The starting design was an 89-residue helical minibinder, modelled against an HTH cro/C1-type domain-containing protein from Bacteroidota.

Target sequence: MSTNVIKKNKTKQIRLDICSQFSRVCNMDDIDLFKKNLGKRIAQLREERGLTQPNLGALINKDFQSISRIENGHVNASGYILKQIADALKVSMNDLFDFDSTID

Starting binder sequence: QSKAEEFKSFLKGLESVAEKNAGKLDEDAMNTFMNMASKFEKLLAAFEEALKSDEDSEKKKKRLKKLVKKIKSLQKKMVFFIYILLSDQ

Here is the predicted structure of the unmutated complex.
Amino acid sequence: MSTNVIKKNKTKQIRLDICSQFSRVCNMDDIDLFKKNLGKRIAQLREERGLTQPNLGALINKDFQSISRIENGHVNASGYILKQIADALKVSMNDLFDFDSTID
Amino acid sequence: QSKAEEFKSFLKGLESVAEKNAGKLDEDAMNTFMNMASKFEKLLAAFEEALKSDEDSEKKKKRLKKLVKKIKSLQKKMVFFIYILLSDQ
């Protein structure tokens, strides 16, 4: 089995373990809400810097549709992609995740 | 097990996951997690202080309810942070 497949299976197992261990604290509806809030934060930070979605996409070698899907909360952005976005926007992970976490 | 003990157990459990997977988290990501953990500890300390308080029963209930809501919201954000940063590479 190739190194890439092995890494992918390990990442999937870690995610399943997190979901299993913490499911009573954070369910999939919560995950979906936070994906949307993270996406809104990315859009806010991008717009504050005068960047379009194609501009941000170019900075991280992604098309604008990929940026649009992330900003609308439609996909799980990988940790690697989120790091690239933070670097392109010149913010820390702390700044990137600085969004309202209150759920009513 | 008291609610305070449940919150402490949650934090220790999630910190263990972060430590086990520290190689997948760069310095910025680990610092961000530790800032959230620090905020969680401060909220938990405020919750424990409120439990011991002599204040009016209705004021105490409202304060405890607000603190629990804040703690639970932060729990979810911390789980989401670890989930998303470790889910795909």

All structures here, and every gain, loss or tie, were computed rather than measured.

The binder's third helix made most of the interface. Its Phe80 lay against target Ile31, Phe34, Lys35, Leu38 and Phe97, with Phe81, Tyr83 and Ile84 extending the largely nonpolar contact and Lys76 forming a salt bridge with target Asp30. From the first helix, Phe10, Leu14 and Val17 gathered around target Phe22. From the second, Asp28 and Thr32 reached the target's Met93–Asn94 stretch.

Each variant was compared with the parent sequence, meaning the best design up to that point. Residues belong to the binder unless marked as the target's.

## Variant 1: F10L, A29V, F81L

F10L, A29V and F81L presumably made the binder far inferior to the parent sequence. Leu10 still touched target Phe22 and Val25, Leu81 still touched target Phe97, and Val29 added contact with target Met93. Both leucines replaced rings that had met target rings, so poorer aromatic packing may explain the loss.

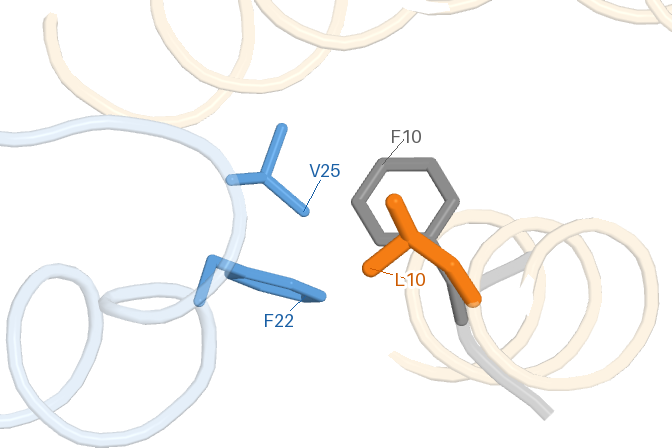
F10L beside target Phe22 and Val25, with the old side chain gray, the new one orange and target residues blue. Throughout, dashed lines are the polar contacts of just the one model drawn; a bond that most other predictions lack is treated as absent in the text.

## Variant 2: A29E, T32V

The binder was altered by A29E and T32V, and its predicted grip loosened. Glu29 only grazed the target. Val32 stayed against target Met93 and Asn94 but, lacking a hydroxyl, lost the hydrogen bond to the latter's backbone. Nearby, Asp28 let go of target Met93.

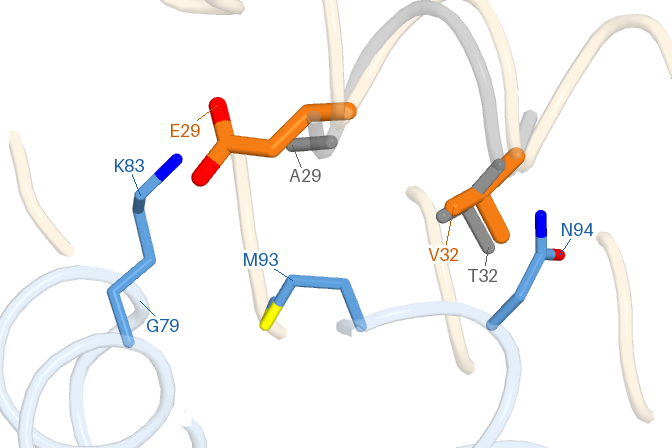
T32V and A29E with target Gly79, Lys83, Met93 and Asn94.

## Variant 3: K77R, F80W, D88E

Carrying K77R, F80W and D88E, the design probably bound far more weakly than the parent sequence. Trp80 lost phenylalanine's contacts with target Lys35, Leu38 and Phe97, suggesting that the larger ring fitted poorly. Arg77 gained a salt bridge to target Asp98 but no longer lay along target Phe34 and Phe99. Glu88 remained peripheral.

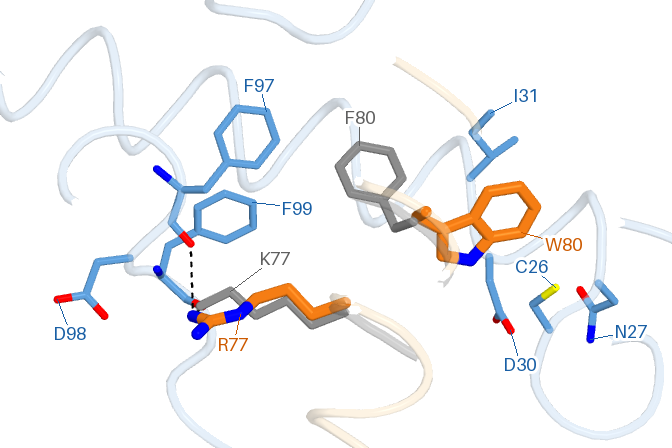
F80W and K77R with target Cys26, Ile31, Phe97, Asp98 and Phe99.

## Variant 4: K69R, Y83I

Following K69R and Y83I, the modelled complex was about equally stable, and neither mutation was kept. Arg69 had no lasting partner. Ile83 lost target Ile31 but preserved tyrosine's contacts with target Arg15, Ile18 and Cys19, so a branched aliphatic side chain apparently sufficed here.

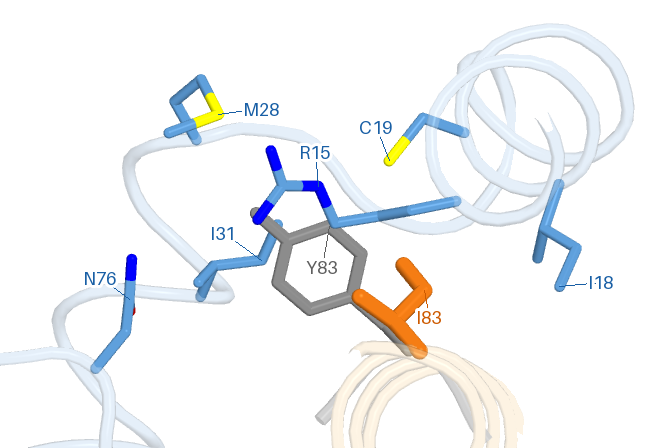
Y83I among target Arg15, Ile18, Cys19 and Ile31.

## Variant 5: F10L, G13F, D26F, I82R

Relative to the parent sequence, F10L, G13F, D26F and I82R seemed to strongly disfavor predicted complex formation. The binder shifted, and none of the new side chains held a steady contact. Asp26's salt bridge to target Lys83 disappeared, and positions 10, 14 and 17 all left target Phe22.

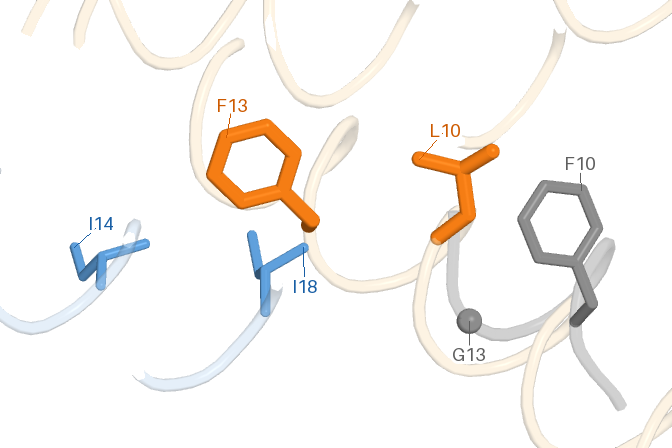
F10L and G13F near target Ile14 and Ile18, with the old binder laid onto the new pose.

## Variant 6: F80K, S87T

The F80K and S87T mutations seemed to hurt predicted binding badly. Lys80 missed target Leu38 and Phe97, and Lys76 lost its salt bridge to target Asp30. Thr87 added contact with target Ile14. The likelier cause was a charge replacing a ring on a mostly hydrophobic surface.

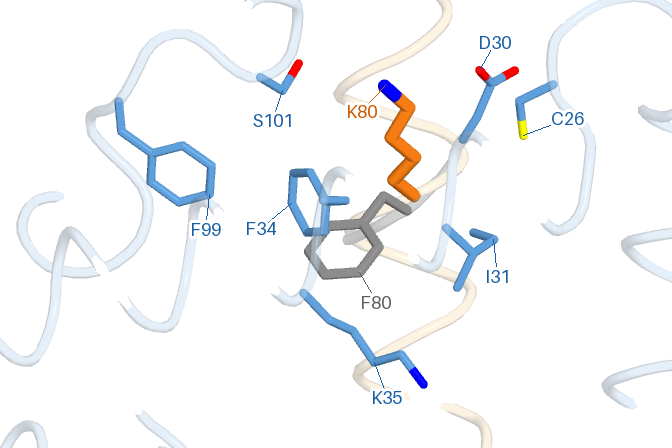
F80K with target Cys26, Asp30, Ile31 and Phe34.

## Variant 7: V17I, A29I

For binding the target, V17I and A29I presumably left the design inferior to the parent sequence. Ile17 kept target Phe22 but lost target Ile18, while Ile29 settled against target Met93. These modest contact changes did not clearly explain the decline.

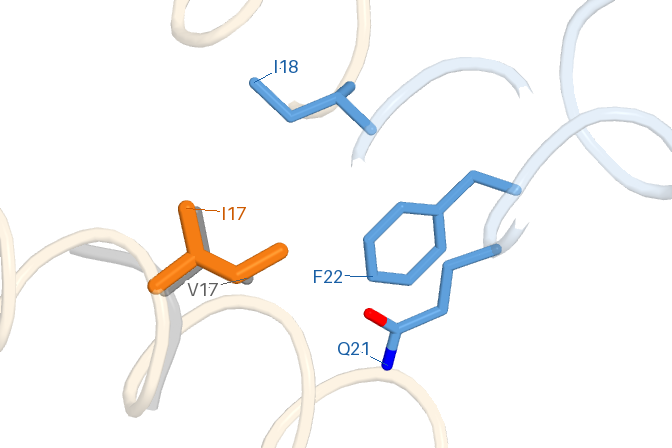
V17I beside target Ile18, Gln21 and Phe22.

## Variant 8: K69R, F81N, Y83F, I84V

The binder received K69R, F81N, Y83F and I84V, which greatly loosened its computed grip. Polar Asn81 scarcely reached target Phe97. The shorter Val84 retained target Leu82 but lost target Asn76, Ala77 and Phe97. Phe83 lost target Ile18, and Arg69 stayed free. Thinner hydrophobic packing along the third helix was a plausible cause.

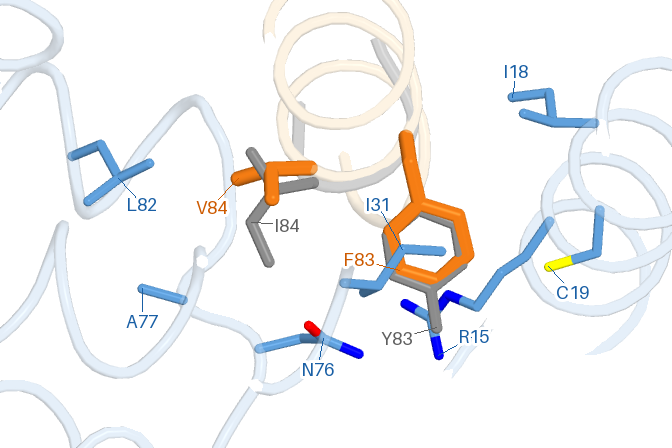
Y83F and I84V with target Arg15, Ile18, Asn76, Ala77 and Leu82.

## Variant 9: G13D, K70R, I84M, D88S

With G13D, K70R, I84M and D88S, the design was predicted to bind more strongly and became the parent sequence. Long, flexible Met84 reached target Lys35, and its backbone hydrogen-bonded to that of target Gly79. Asp13 rested on target Phe22, which glycine had only brushed, and Tyr83 gained a hydrogen bond to target Asn76. Arg70 and Ser88 made little or no contact, pointing to positions 84 and 13, though neither was tested alone.

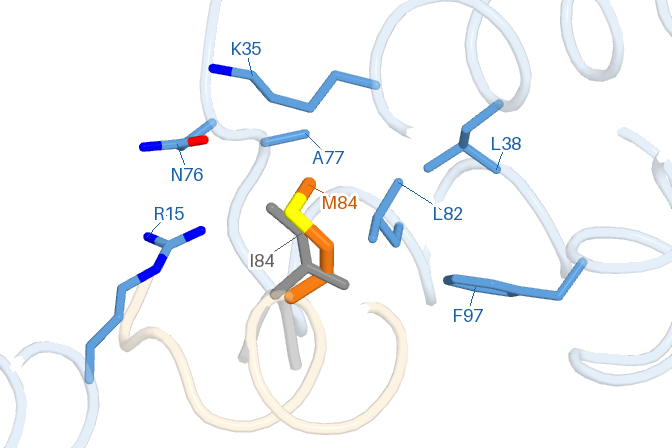
I84M among target Lys35, Leu38, Asn76, Ala77 and Leu82.

## Variant 10: F10Y, K76E, F80S, Y83F

After F10Y, K76E, F80S and Y83F, the modelled complex was less stable. Glu76 put a negative charge beside target Asp30, turning a salt bridge into a likely repulsion. Ser80 kept only target Ile31 and Phe34, Phe83 lost the hydrogen bond to target Asn76, and Tyr10 traded target Val25 for target Arg24. The whole binder also moved, making blame hard to assign.

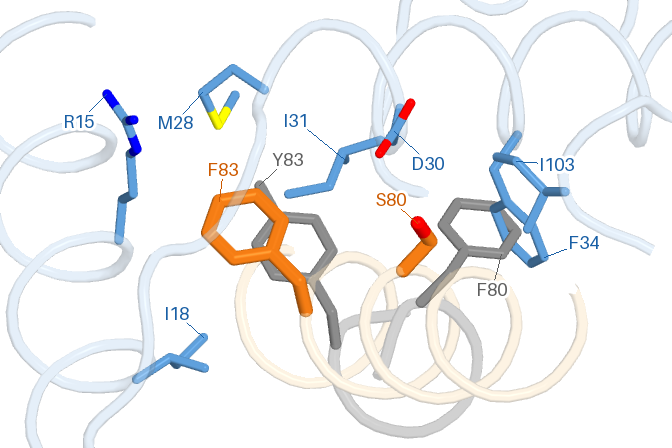
Y83F and F80S with target Arg15, Ile18, Met28, Ile31 and Phe34.

## Variant 11: T32V, M36F, Q75E

T32V, M36F and Q75E seemed to leave predicted complex formation unaffected, so the parent sequence stood. Phe36 reached target Phe97, and Glu75 formed a salt bridge with target Arg24. These gains may have been offset by losing Thr32's hydrogen bond to target Asn94 and Asp26's salt bridge to target Lys83.

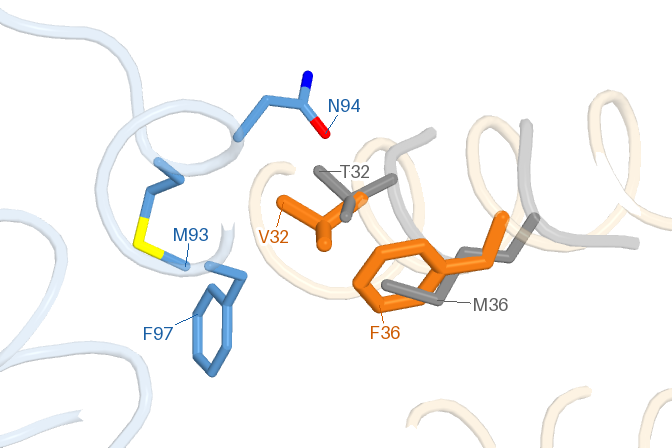
T32V and M36F beside target Met93, Asn94 and Phe97.

## Variant 12: L14V, T32N, Y83F, M84L

Together, L14V, T32N, Y83F and M84L appeared to hurt computed binding severely. Leu84 touched only target Asn76, giving up methionine's contacts with target Lys35, Ala77 and Leu82, perhaps for want of reach. Phe83 and Asn32 lost hydrogen bonds to target Asn76 and Asn94, respectively. Val14 stayed on target Phe22.

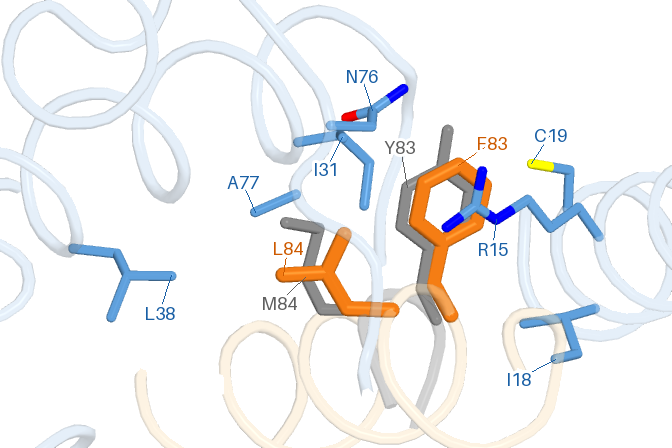
M84L and Y83F with target Arg15, Cys19, Ile31, Asn76 and Ala77.

## Variant 13: V79R, F80L, Y83W

V79R, F80L and Y83W presumably produced a far poorer binder than the parent sequence. Arg79 left target Phe22, Leu80 fell short of target Leu38 and Phe97, and Trp83 retained only target Ile31. The binder sat differently, possibly because this closely packed face could not accommodate the added charge and bulk.

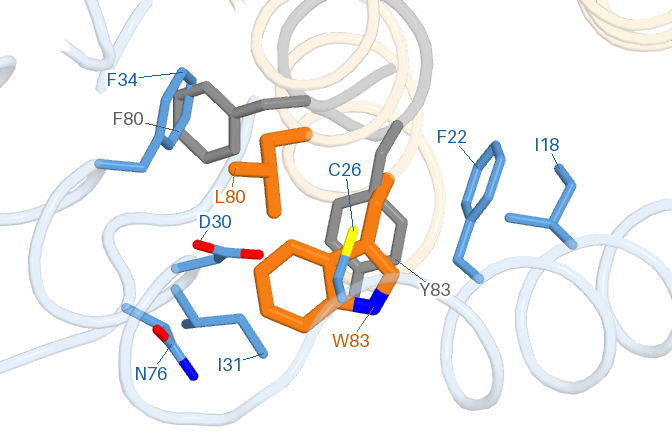
F80L and Y83W with target Phe22, Cys26, Ile31, Phe34 and Asn76.

## Variant 14: L14I, F80S

The binder was altered by L14I and F80S, and its predicted grip tightened, making this the parent sequence. Ile14 kept target Phe22, while Ser80 held only target Ile31 and Phe34, so the mutated residues' own contacts did not explain the gain. A small side chain may have let the neighbors resettle: Thr32 reached target Phe97, Lys77 reached target Ser101, and Asp28 replaced Asp26 in pairing with target Lys83. F80S had also been in the weaker variant 10, so its companions evidently mattered.

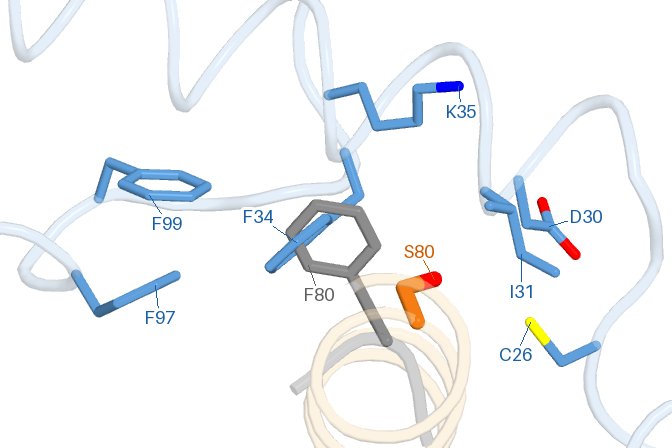
F80S with target Ile31, Phe34, Lys35, Phe97 and Phe99.

## Variant 15: K24V, S80K, F81K, Y83F

Carrying K24V, S80K, F81K and Y83F, the design was probably a far weaker binder than the parent sequence. It could not be placed reliably on the target, so its contacts were unknown. Positions 80 and 81 had together covered target Ile31, Phe34 and Phe97, a surface likely to be inhospitable to adjacent lysines.

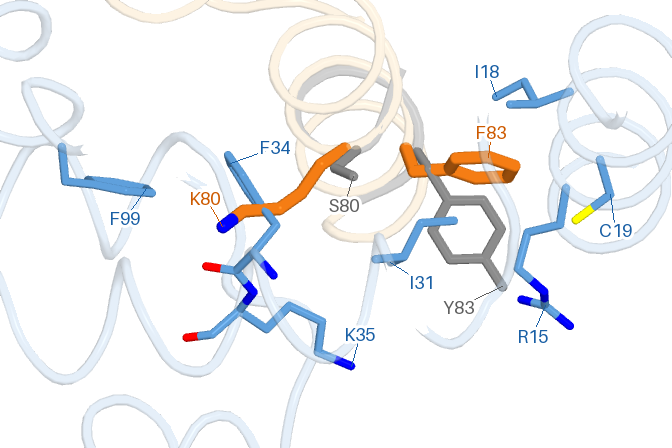
Y83F and S80K near target Arg15, Cys19, Ile31 and Phe34, with the variant laid onto the earlier design's pose.

## Variant 16: Q75V, S80Y, S87N

Following Q75V, S80Y and S87N, the computed complex was much less stable. Tyr80 reached target Phe97 and hydrogen-bonded to target Asn76, but Phe81 lost target Phe34 and Tyr83 lost target Arg15. Asn87 lacked serine's contact with target Asn76, while Val75 stayed on target Val25. The new ring may have made its contacts at its neighbors' expense.

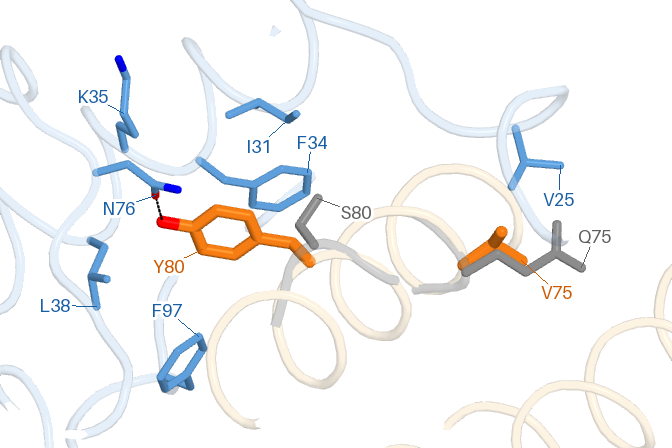
S80Y and Q75V with target Val25, Phe34, Asn76 and Phe97.

## Variant 17: T32V, K66R, S87H

Relative to the parent sequence, T32V, K66R and S87H seemed to favor predicted complex formation, and all were carried forward. His87 stayed against target Arg15 and gained a hydrogen bond from its backbone to target Asn76. Val32 exchanged a hydrogen bond for packing against target Met93 and Asn94, while Arg66 had no steady partner. Earlier variants with T32V had not improved, which made His87 a plausible but unproven contributor.

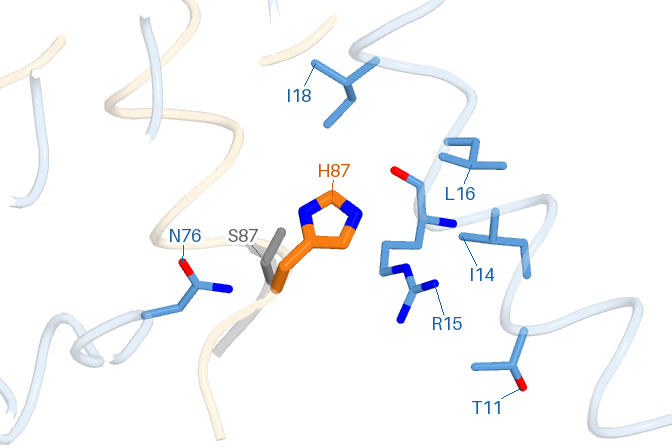
S87H with target Thr11, Ile14, Arg15 and Asn76.

## Variant 18: A29Y, S80M

The A29Y and S80M pair seemed to hurt modelled binding greatly. Both added contacts, Tyr29 with target Gly79, Lys83, Met93 and Phe97, and Met80 with target Cys26 and Asp30. However, Lys77, Tyr83 and Met84 lost target Phe34, Met28 and Lys35, respectively, suggesting that the extra bulk disturbed the third helix's fit.

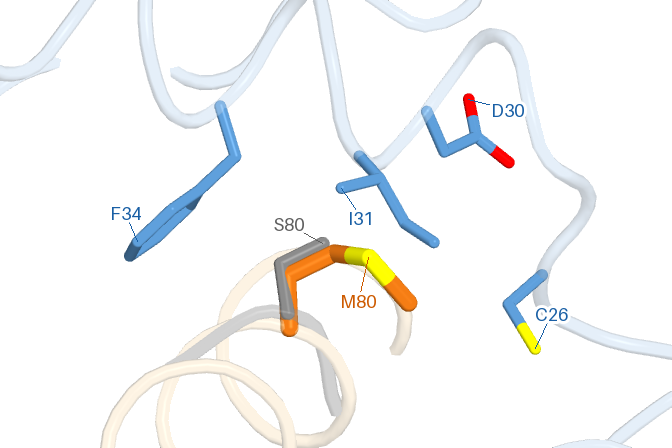
S80M beside target Cys26, Asp30, Ile31 and Phe34.

## Variant 19: F10L, D13E, K76F, L85E

F10L, D13E, K76F and L85E presumably made the binder inferior to the parent sequence. Phe76 spread onto target Leu33 and Phe34 but forfeited the salt bridge to target Asp30, and Leu10 withdrew from target Phe22. A salt bridge from Glu13 to target Arg24 and a hydrogen bond from Glu85 to target Gly79 apparently did not compensate.

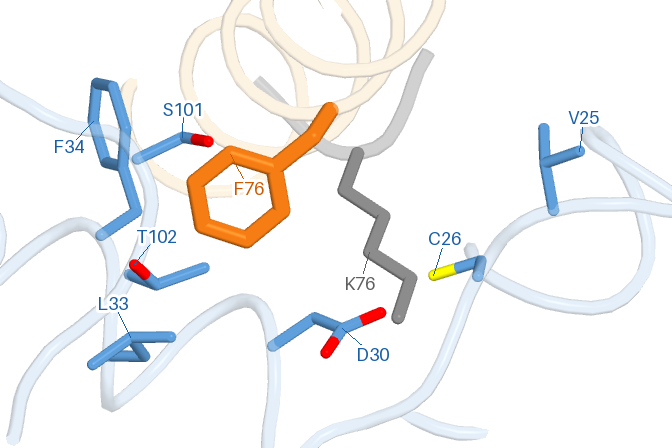
K76F with target Asp30, Leu33, Phe34 and Ser101.

## The resulting design and the target's preferences

The best design was variant 17, predicted to bind far better than the start. It carried G13D, L14I, T32V, K66R, K70R, F80S, I84M, S87H and D88S.

Its sequence: QSKAEEFKSFLKDIESVAEKNAGKLDEDAMNVFMNMASKFEKLLAAFEEALKSDEDSEKKKKRLKRLVKRIKSLQKKMVSFIYMLLHSQ

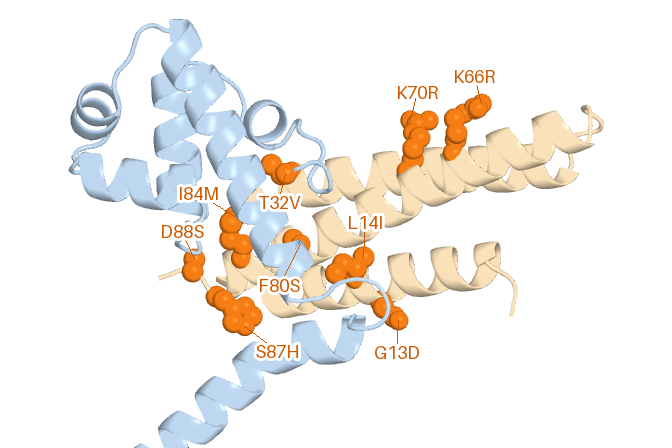
The whole final complex, with the target pale blue, the binder pale orange and side chains that differ from the start as orange spheres.

Because mutations always came in groups, preferences at single positions are inferences. The predictions favored an interface carried by the third helix, with aromatic Phe81 and long, nonpolar Met84 against target Phe34 and Phe97, and Val79 on target Phe22 and Cys26. Lys76 supplied a positive partner for target Asp30, Lys77 bonded to the target backbone, and His87 lay against target Arg15. Position 83 suited tyrosine and tolerated isoleucine in the starting design, whereas phenylalanine and tryptophan appeared only in weaker variants. Position 80 did best as serine alongside Ile14, although phenylalanine was workable.

On the flanks, the predictions favored Phe10, Asp13, Ile14 and Val17 around target Phe22, and valine or threonine at position 32 near target Asn94. They disfavored every variant that replaced Phe10, Lys76 or Phe81, enlarged Ala29, put valine or leucine at position 84, or put lysine, leucine, methionine, tyrosine or tryptophan at position 80. Above all, they favored keeping positive charge out of positions 79 to 81 and preserving the fit of the whole helix over adding contacts at any one residue.